Interviewer: Which surface of the target does this nanobody cover?

Designer: A mostly helical patch on a sigma-70 family RNA polymerase sigma factor from Nostoc. Every structure and outcome here is a computed prediction, untested by experiment.

Interviewer: The target sequence is: MTNDWRKQLDVQLKELALKAQQHPHATNEQRIALTRLMNVIWQSGRLIHPYKGQFQLLYEDIYDEAVQNLFLYLCQNNNINKYDPERGEVITWVNMLLSKRFFPEAIPKVIGKGNEINLEDSHLENLPSSQSQPMSLSEKIIECIESDPELIFCKEHIKGHPEANFQAIAKRRYSGISWKDISAEWGIGITSLHSFYQRCLKKFTDKLQEYICI

The starting binder, numbered sequentially rather than by an antibody scheme, is: EVQLVESGGGLVQPGGSLRLSCAASGFTLGEYSISWVRQAPGKGLEWVAVIYGYSGLTDYVDSVKGRFTISRDNAKKSLYLQMNSLRAEDTAVYYCARNAPFSPSRPGGYDVRGQGTLVTVSS

Modelled complex:
Amino acid sequence: MTNDWRKQLDVQLKELALKAQQHPHATNEQRIALTRLMNVIWQSGRLIHPYKGQFQLLYEDIYDEAVQNLFLYLCQNNNINKYDPERGEVITWVNMLLSKRFFPEAIPKVIGKGNEINLEDSHLENLPSSQSQPMSLSEKIIECIESDPELIFCKEHIKGHPEANFQAIAKRRYSGISWKDISAEWGIGITSLHSFYQRCLKKFTDKLQEYICI
Amino acid sequence: EVQLVESGGGLVQPGGSLRLSCAASGFTLGEYSISWVRQAPGKGLEWVAVIYGYSGLTDYVDSVKGRFTISRDNAKKSLYLQMNSLRAEDTAVYYCARNAPFSPSRPGGYDVRGQGTLVTVSS
Repeated sequence: MTNDWRKQLDVQLKELALKAQQHPHATNEQRIALTRLMNVIWQSGRLIHPYKGQFQLLYEDIYDEAVQNLFLYLCQNNNINKYDPERGEVITWVNMLLSKRFFPEAIPKVIGKGNEINLEDSHLENLPSSQSQPMSLSEKIIECIESDPELIFCKEHIKGHPEANFQAIAKRRYSGISWKDISAEWGIGITSLHSFYQRCLKKFTDKLQEYICI
Repeated sequence: EVQLVESGGGLVQPGGSLRLSCAASGFTLGEYSISWVRQAPGKGLEWVAVIYGYSGLTDYVDSVKGRFTISRDNAKKSLYLQMNSLRAEDTAVYYCARNAPFSPSRPGGYDVRGQGTLVTVSS
């Protein structure tokens, strides 16, 4: 049963990739084939999740950046011509690109080095995230931050903005509020909010481990 | 026109069962990933389950694994969520939502969502 749909999907992806290769870049025919190829890949659930269980609350941001850049790559500069059907299936090729190139490249962009994260964060607001095994640790961490036993999380804030403190940001992110919406609420740039939050996570790592160590 | 219409919500006691339906029109159901999402009173949206296009693979949020089953019938253009062993925390408005086709200029998200159907789990 499982092999029938896998073979049929792999054949369909290959046919779409070859059709895209047969047409010159920027033609309507190539664009149609590439759009269908990307949608079949996207809708099929066959893209892997590299490094799952790492990066905690940031994982989904990194993954979405990586997938977006993968699909942009497939559409540009005749990059589809780099697929070789004699070397493997389309899904194997795109998953190799995702794990070896686009996910690693997305990490520094999300952690606060790239401006593009500020503009593309909005698509995450409509997709509820599944929080898996690290969720239990994340739940303990957020409970600790909310209780603030030594009143240190609520006092660590962005200069000039006492309302933009570590506790307030953590509560909003845990509740699923986007960086864009937090930025709009306080009038602080997304890059500043994200960088501050990352510095706080590093600063308070030992203290958080102390509070939740069992 | 692309439409999704949820039905089957209602009042059930804890431990009970309910089956939600989502009627799809204007598109080929088996070519899209369709999710159930829910919104409890005063809270944000929570993803519950997905059935993927083409593959038919499924996934669930941990809190409903073993209790909820997503399925589809492409011939009837319908998607289902069988909910068993219901708990008070399952109380929410449930929506079926179609994952948007990927576009480099507008990645991610849902492009079609129904009106929702209310599920209340109370003794």

Take Leu57Ile+Phe102Arg. In the binder's CDR2 loop, Leu57 touches target Trp5; in CDR3, Phe102 rests against target Met38, Trp42 and Phe71. In which direction do these replacements push binding?

Designer: Sharply downward, in the prediction. No reliable placement emerges, probably because a charged arginine suits that hydrophobic patch poorly, though Ile57 may contribute. The starting design remains the running best, which changes only when a variant improves on it.

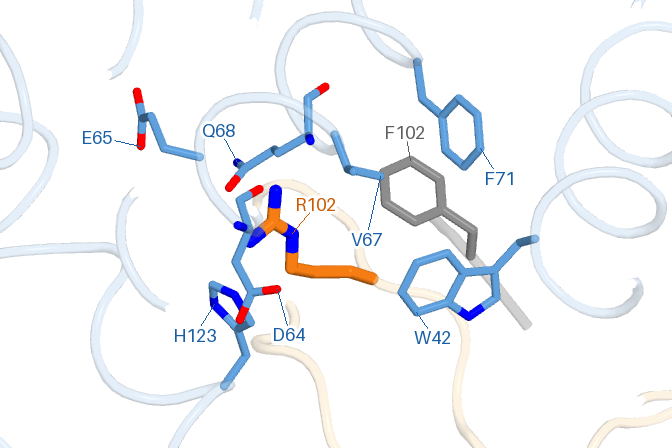
Phe102Arg on the earlier pose, with the old side chain gray, the new one orange, and target residues including Trp42 and Phe71 blue. In every panel, a dashed line is a polar contact in that particular model; the text goes by what most predictions agree on, which may be fewer bonds.

Interviewer: Binder Ser55, in CDR2, touches target Trp5 and hydrogen-bonds to the target's Ser44 backbone. Assess whether Ser55Phe damages binding.

Designer: It does; predicted binding suffers badly, with no convincing bound arrangement. Phenylalanine lacks the hydroxyl and may be too bulky here.

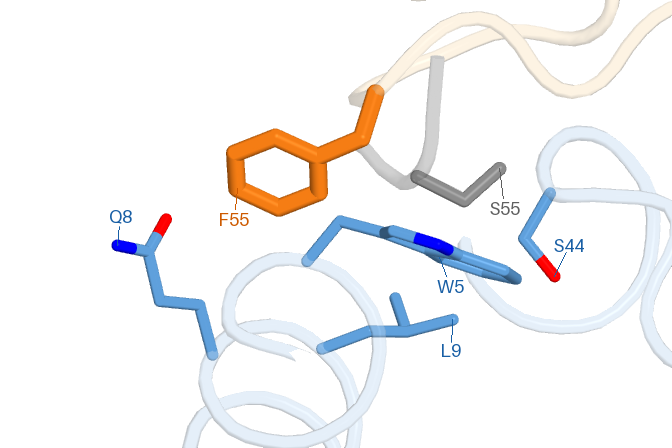
Ser55Phe beside target Trp5, Leu9 and Ser44.

Interviewer: In CDR2, Tyr52 lies against target Ser44 and Gly45, and Tyr54 against target Leu9, Val40, Gln43 and Ser44. Does Tyr52Arg+Tyr54Glu impair binding?

Designer: Yes, modelled binding is severely impaired, and the binder cannot be placed with confidence. Trading both rings for charges likely removes useful packing.

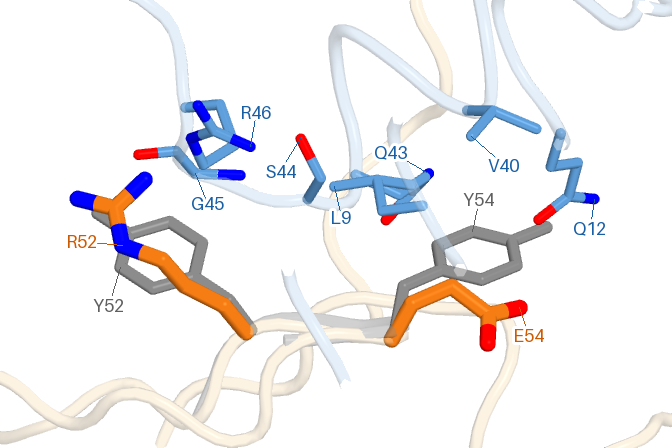
Tyr52Arg+Tyr54Glu on the earlier pose, with target Leu9, Val40 and Ser44.

Interviewer: Binder Tyr110, in CDR3, touches target Pro128. Does Tyr110Ser leave binding intact?

Designer: Yes, essentially untouched in the prediction. The binder shifts and serine finds no lasting partner, suggesting that contact is dispensable. With nothing gained, Tyr110 stays.

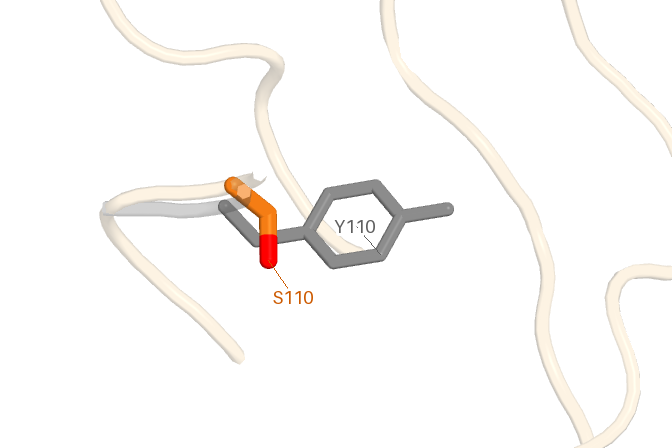
Tyr110Ser, with no target residue near enough to draw.

Interviewer: In CDR3, Asn99 hydrogen-bonds through its backbone to target Gln43, and Phe102 covers the hydrophobic patch. Which way does Asn99Ser+Phe102Trp push binding?

Designer: Upward, as computed, making this the running best. Ser99 keeps the backbone bond. Trp102 retains the patch, packs against and hydrogen-bonds to target Gln68, and bonds through its backbone to target Asn39. Its larger ring, with an NH donor, plausibly helps, although neither replacement is tested alone.

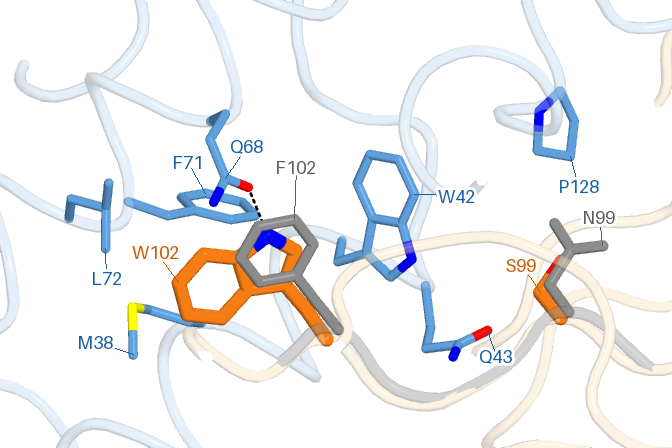
Asn99Ser+Phe102Trp with target Met38, Trp42, Gln43, Gln68 and Phe71.

Interviewer: Back to binder Tyr54, which covers target Leu9 and Val40. Assess whether Tyr54Thr damages binding.

Designer: It does; predicted binding suffers. Threonine hydrogen-bonds to the backbone of target Gln43 and Ser44 but loses the ring's packing, and binder Ala100 loses its bond to Gln43. The new polar contacts apparently cannot compensate.

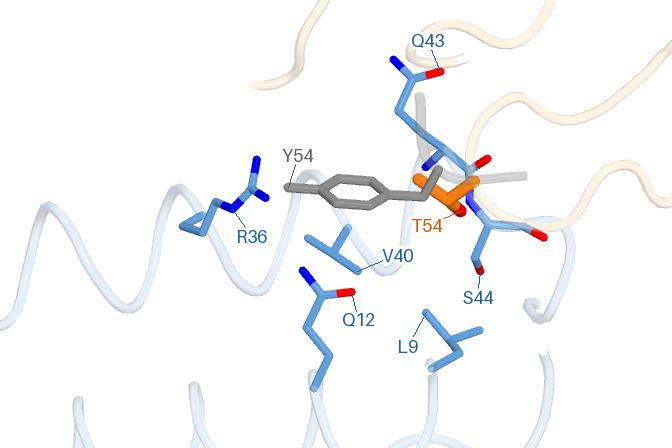
Tyr54Thr with target Leu9, Val40, Gln43 and Ser44.

Interviewer: Binder Ser55 contacts target Trp5 and Ser44, while binder Ser99 offers its backbone to target Gln43. Does Ser55Gly+Ser99Arg impair binding?

Designer: No, it improves predicted binding, and both join the running best. Gly55 only grazes Trp5. Arg99 keeps the backbone bond, lies along target Trp42 and Gln43, and hydrogen-bonds to the Trp42 backbone. As the binder shifts, its CDR1 Glu31 gains a salt bridge to target Arg36. Arginine's reach may explain the gain, but glycine's flexibility could also matter.

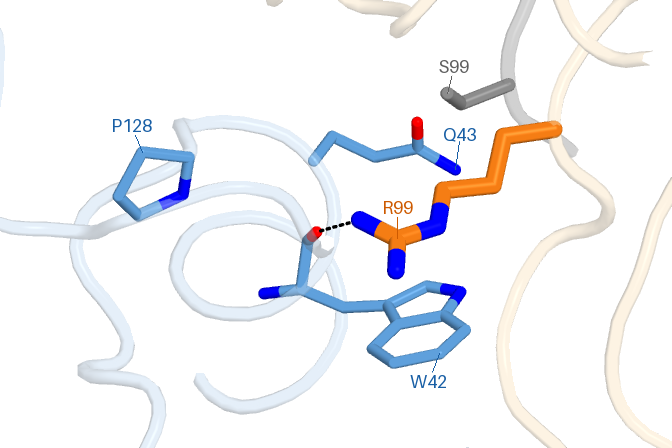
Ser99Arg with target Trp42, Gln43 and Pro128.

Interviewer: In CDR2, Val50 has no steady partner, and Gly55 just brushes target Trp5. Does Val50Asp+Gly55Leu leave binding intact?

Designer: No, it greatly impairs modelled binding. Leu55 reaches target Met1, Trp5, Arg6, Leu9 and Arg46, while Asp50 skims target Ser130. However, binder Ser33 loses a hydrogen bond to target Gln43, and binder Leu57 leaves Trp5. Leucine may displace the loop, or aspartate may be poorly accommodated; added contacts alone guarantee nothing.

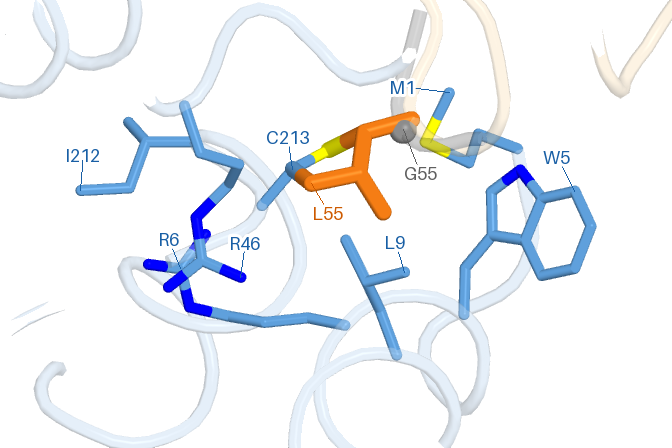
Gly55Leu with target Met1, Trp5, Arg6, Leu9 and Arg46.

Interviewer: Binder Tyr52 and Tyr54 still cover the target around Gly45 and Val40. In which direction does Tyr52Arg+Tyr54Trp push binding?

Designer: Downward, by prediction. Trp54 meets target Leu9, Gln12, Val40 and Ser44, but Arg52 keeps only Gly45, and binder Ser33 loses a bond to target Gln43. Since position 54 still packs, I suspect the arginine, though tryptophan's bulk could share the blame.

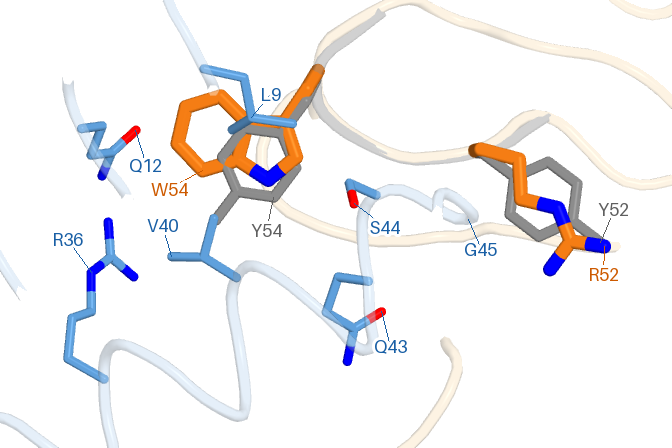
Tyr52Arg+Tyr54Trp with target Leu9, Gln12, Val40 and Gly45.

Interviewer: Binder Glu31 pairs with target Arg36, and binder Leu57 touches target Trp5. Assess whether Glu31Asp+Leu57Asp damages binding.

Designer: It doesn't; computed binding is stable. The shorter Asp31 loses its salt bridge, while Asp57 keeps Trp5 and forms one with target Arg6. These may cancel out, although binder Ser33 also drops a hydrogen bond. Neither replacement is kept.

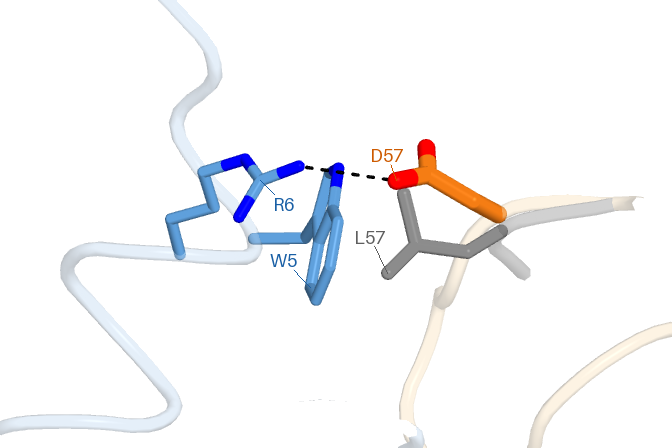
Leu57Asp with target Trp5 and Arg6.

Interviewer: Binder Arg99 lies along target Trp42 and Gln43, and binder Trp102 now spans target Met38, Trp42, Gln68, Phe71 and Leu72. Does Arg99Asn+Trp102Phe, restoring the starting residues, impair binding?

Designer: Yes, predicted binding falls steeply. Asn99 hardly reaches Gln43, Phe102 holds the patch but loses Gln68 and Leu72, and binder Ala100 loses its backbone bond to Trp42. The larger pair seems to fill this surface better.

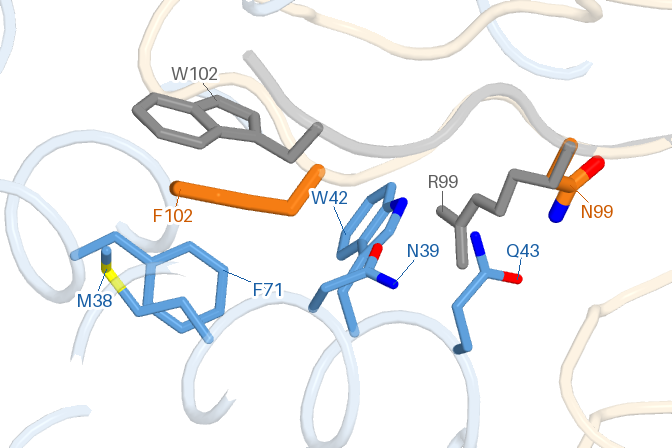
Arg99Asn+Trp102Phe with target Met38, Asn39, Trp42, Gln43 and Phe71.

Interviewer: Tyr52Gln+Trp102Gln replaces the binder rings on target Ser44 and Gly45 and on the hydrophobic patch. Does it leave binding intact?

Designer: No, expected binding is far weaker, with no trustworthy placement. Glutamine can hydrogen-bond but presumably cannot stand in for broad aromatic surfaces.

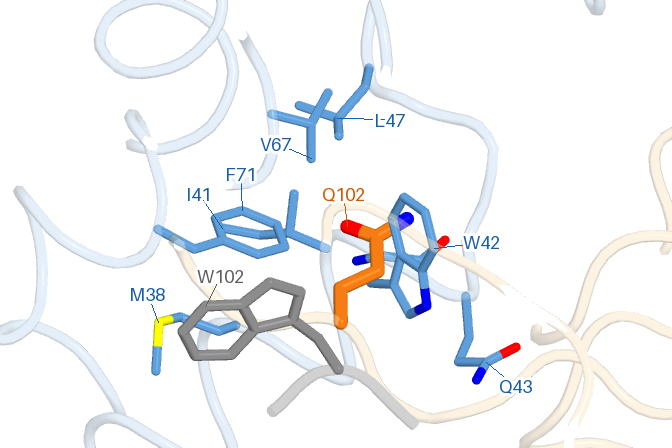
Trp102Gln on the earlier pose, with target Met38, Trp42 and Phe71.

Interviewer: And Trp102Thr alone, changing only the ring on that patch? Which way does binding go?

Designer: Far downward in the prediction, again without a dependable pose. This isolates position 102, where a small polar side chain probably leaves the patch uncovered.

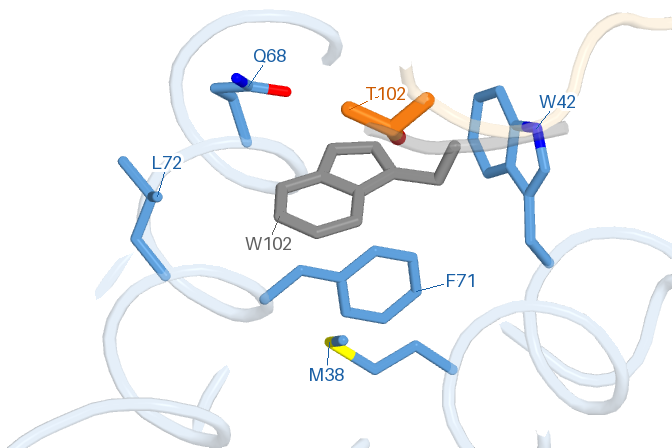
Trp102Thr on the earlier pose, with target Met38, Trp42, Gln68 and Phe71.

Interviewer: Binder Leu57 still rests on target Trp5. Assess whether Leu57Trp damages binding.

Designer: It doesn't; modelled binding holds steady. Tryptophan instead touches target Gly45 and hydrogen-bonds to the target's Ser44 backbone, while the shifted binder gains and loses contacts elsewhere. The position looks tolerant, and Leu57 stays.

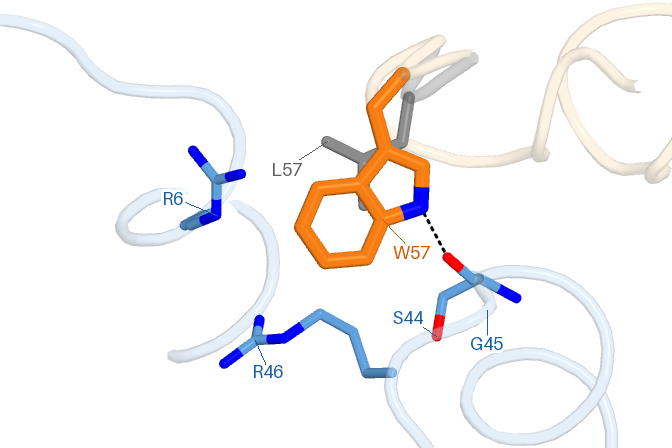
Leu57Trp with target Arg6, Ser44, Gly45 and Arg46.

Interviewer: Binder Glu31 has its bridge to target Arg36, whereas Asp59, in CDR2, has no consistent contact. Does Glu31Asp+Asp59Tyr impair binding?

Designer: Yes, predicted binding is impaired. Asp31 only grazes target Arg36 and Gln43, and Tyr59 scarcely meets target Gln133. This time no new salt bridge offsets the lost one, which may explain the decline.

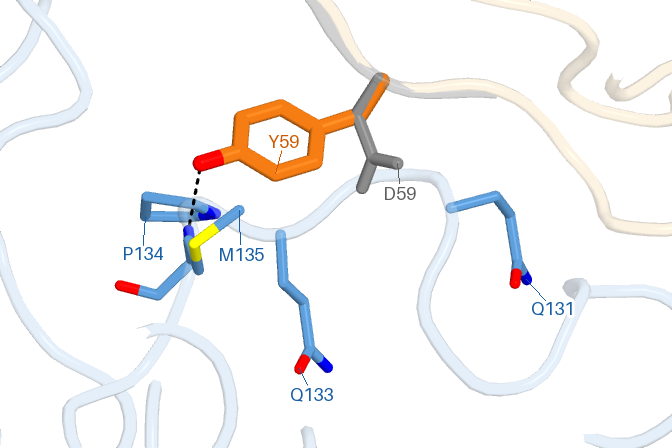
Asp59Tyr with target Gln131, Gln133, Pro134 and Met135.

Interviewer: Asp59Arg+Arg99Gln changes that same unengaged aspartate and the binder arginine on target Trp42 and Gln43. Does it leave binding intact?

Designer: No, it impairs computed binding, despite new contacts around target Pro128 and between Arg59 and target Met135. Gln99 still touches Trp42 and bonds to Gln43, but loses the Trp42 backbone bond and the Gln43 packing. Binder Ser33 also loses a hydrogen bond. Peripheral gains seem not to repay central losses.

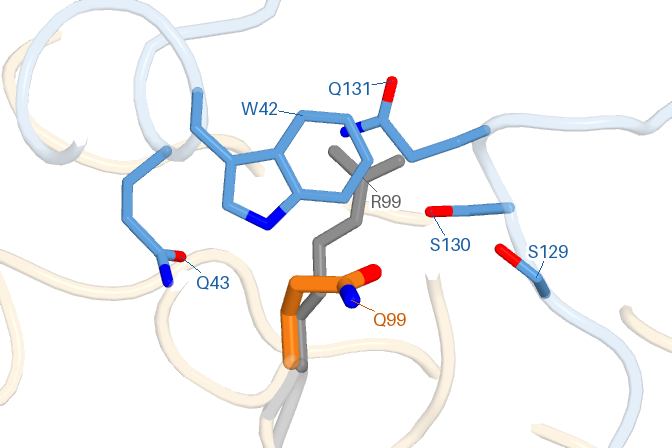
Arg99Gln with target Trp42, Gln43 and Ser129.

Interviewer: Binder Pro107, in CDR3, touches target Gln68 in the starting design but has no stable partner in the running best. In which direction does Pro107Arg push binding?

Designer: Upward, by prediction, and it is carried forward. Arg107 forms a salt bridge with target Glu65 and lies against Gln68. Its length and positive charge likely suit this acidic edge of the site.

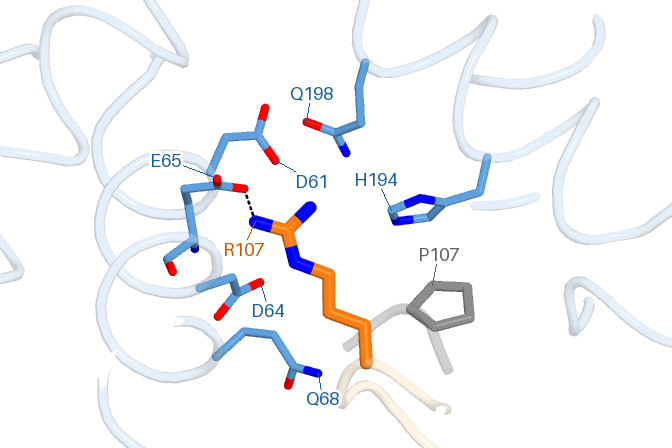
Pro107Arg with target Asp61, Asp64, Glu65 and Gln68.

Interviewer: Which design is best overall?

Designer: The one carrying Ser55Gly+Asn99Arg+Phe102Trp+Pro107Arg. Its interface is confidently modelled, and its predicted binding is far better than the start's. Its sequence is: EVQLVESGGGLVQPGGSLRLSCAASGFTLGEYSISWVRQAPGKGLEWVAVIYGYGGLTDYVDSVKGRFTISRDNAKKSLYLQMNSLRAEDTAVYYCARRAPWSPSRRGGYDVRGQGTLVTVSS

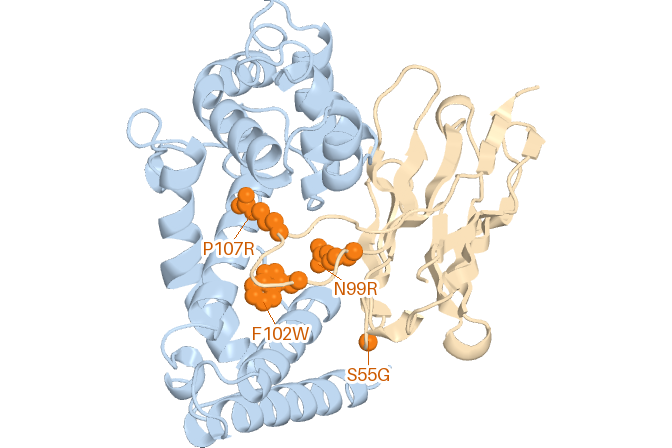
The final complex, with the target pale blue, the binder pale orange, and side chains that differ from the start as orange spheres.

Interviewer: So what does this target want from a binder?

Designer: In CDR3, the predictions favor a large aromatic at 102, with tryptophan covering the target's Met38, Trp42 and Phe71 patch and bonding to its Gln68. They favor arginine at 99, along target Trp42 and Gln43, and at 107, opposite target Glu65. Binder Ser33, Gly53, Arg99 and Ala100 surround target Gln43 with hydrogen bonds.

In CDR2, they favor tyrosines at 52 and 54, over target Leu9, Val40, Ser44 and Gly45, and a small residue at 55. In CDR1, glutamate at 31 reaches target Arg36 better than aspartate. Several of these preferences rest on paired replacements, so they are less certain than those at 54, 102 and 107. Positions 57 and 110 appear more forgiving.

The predictions argue against polar or charged substitutes for the rings at 52, 54 and 102, against bulk at 55, and against giving up central contacts for peripheral ones.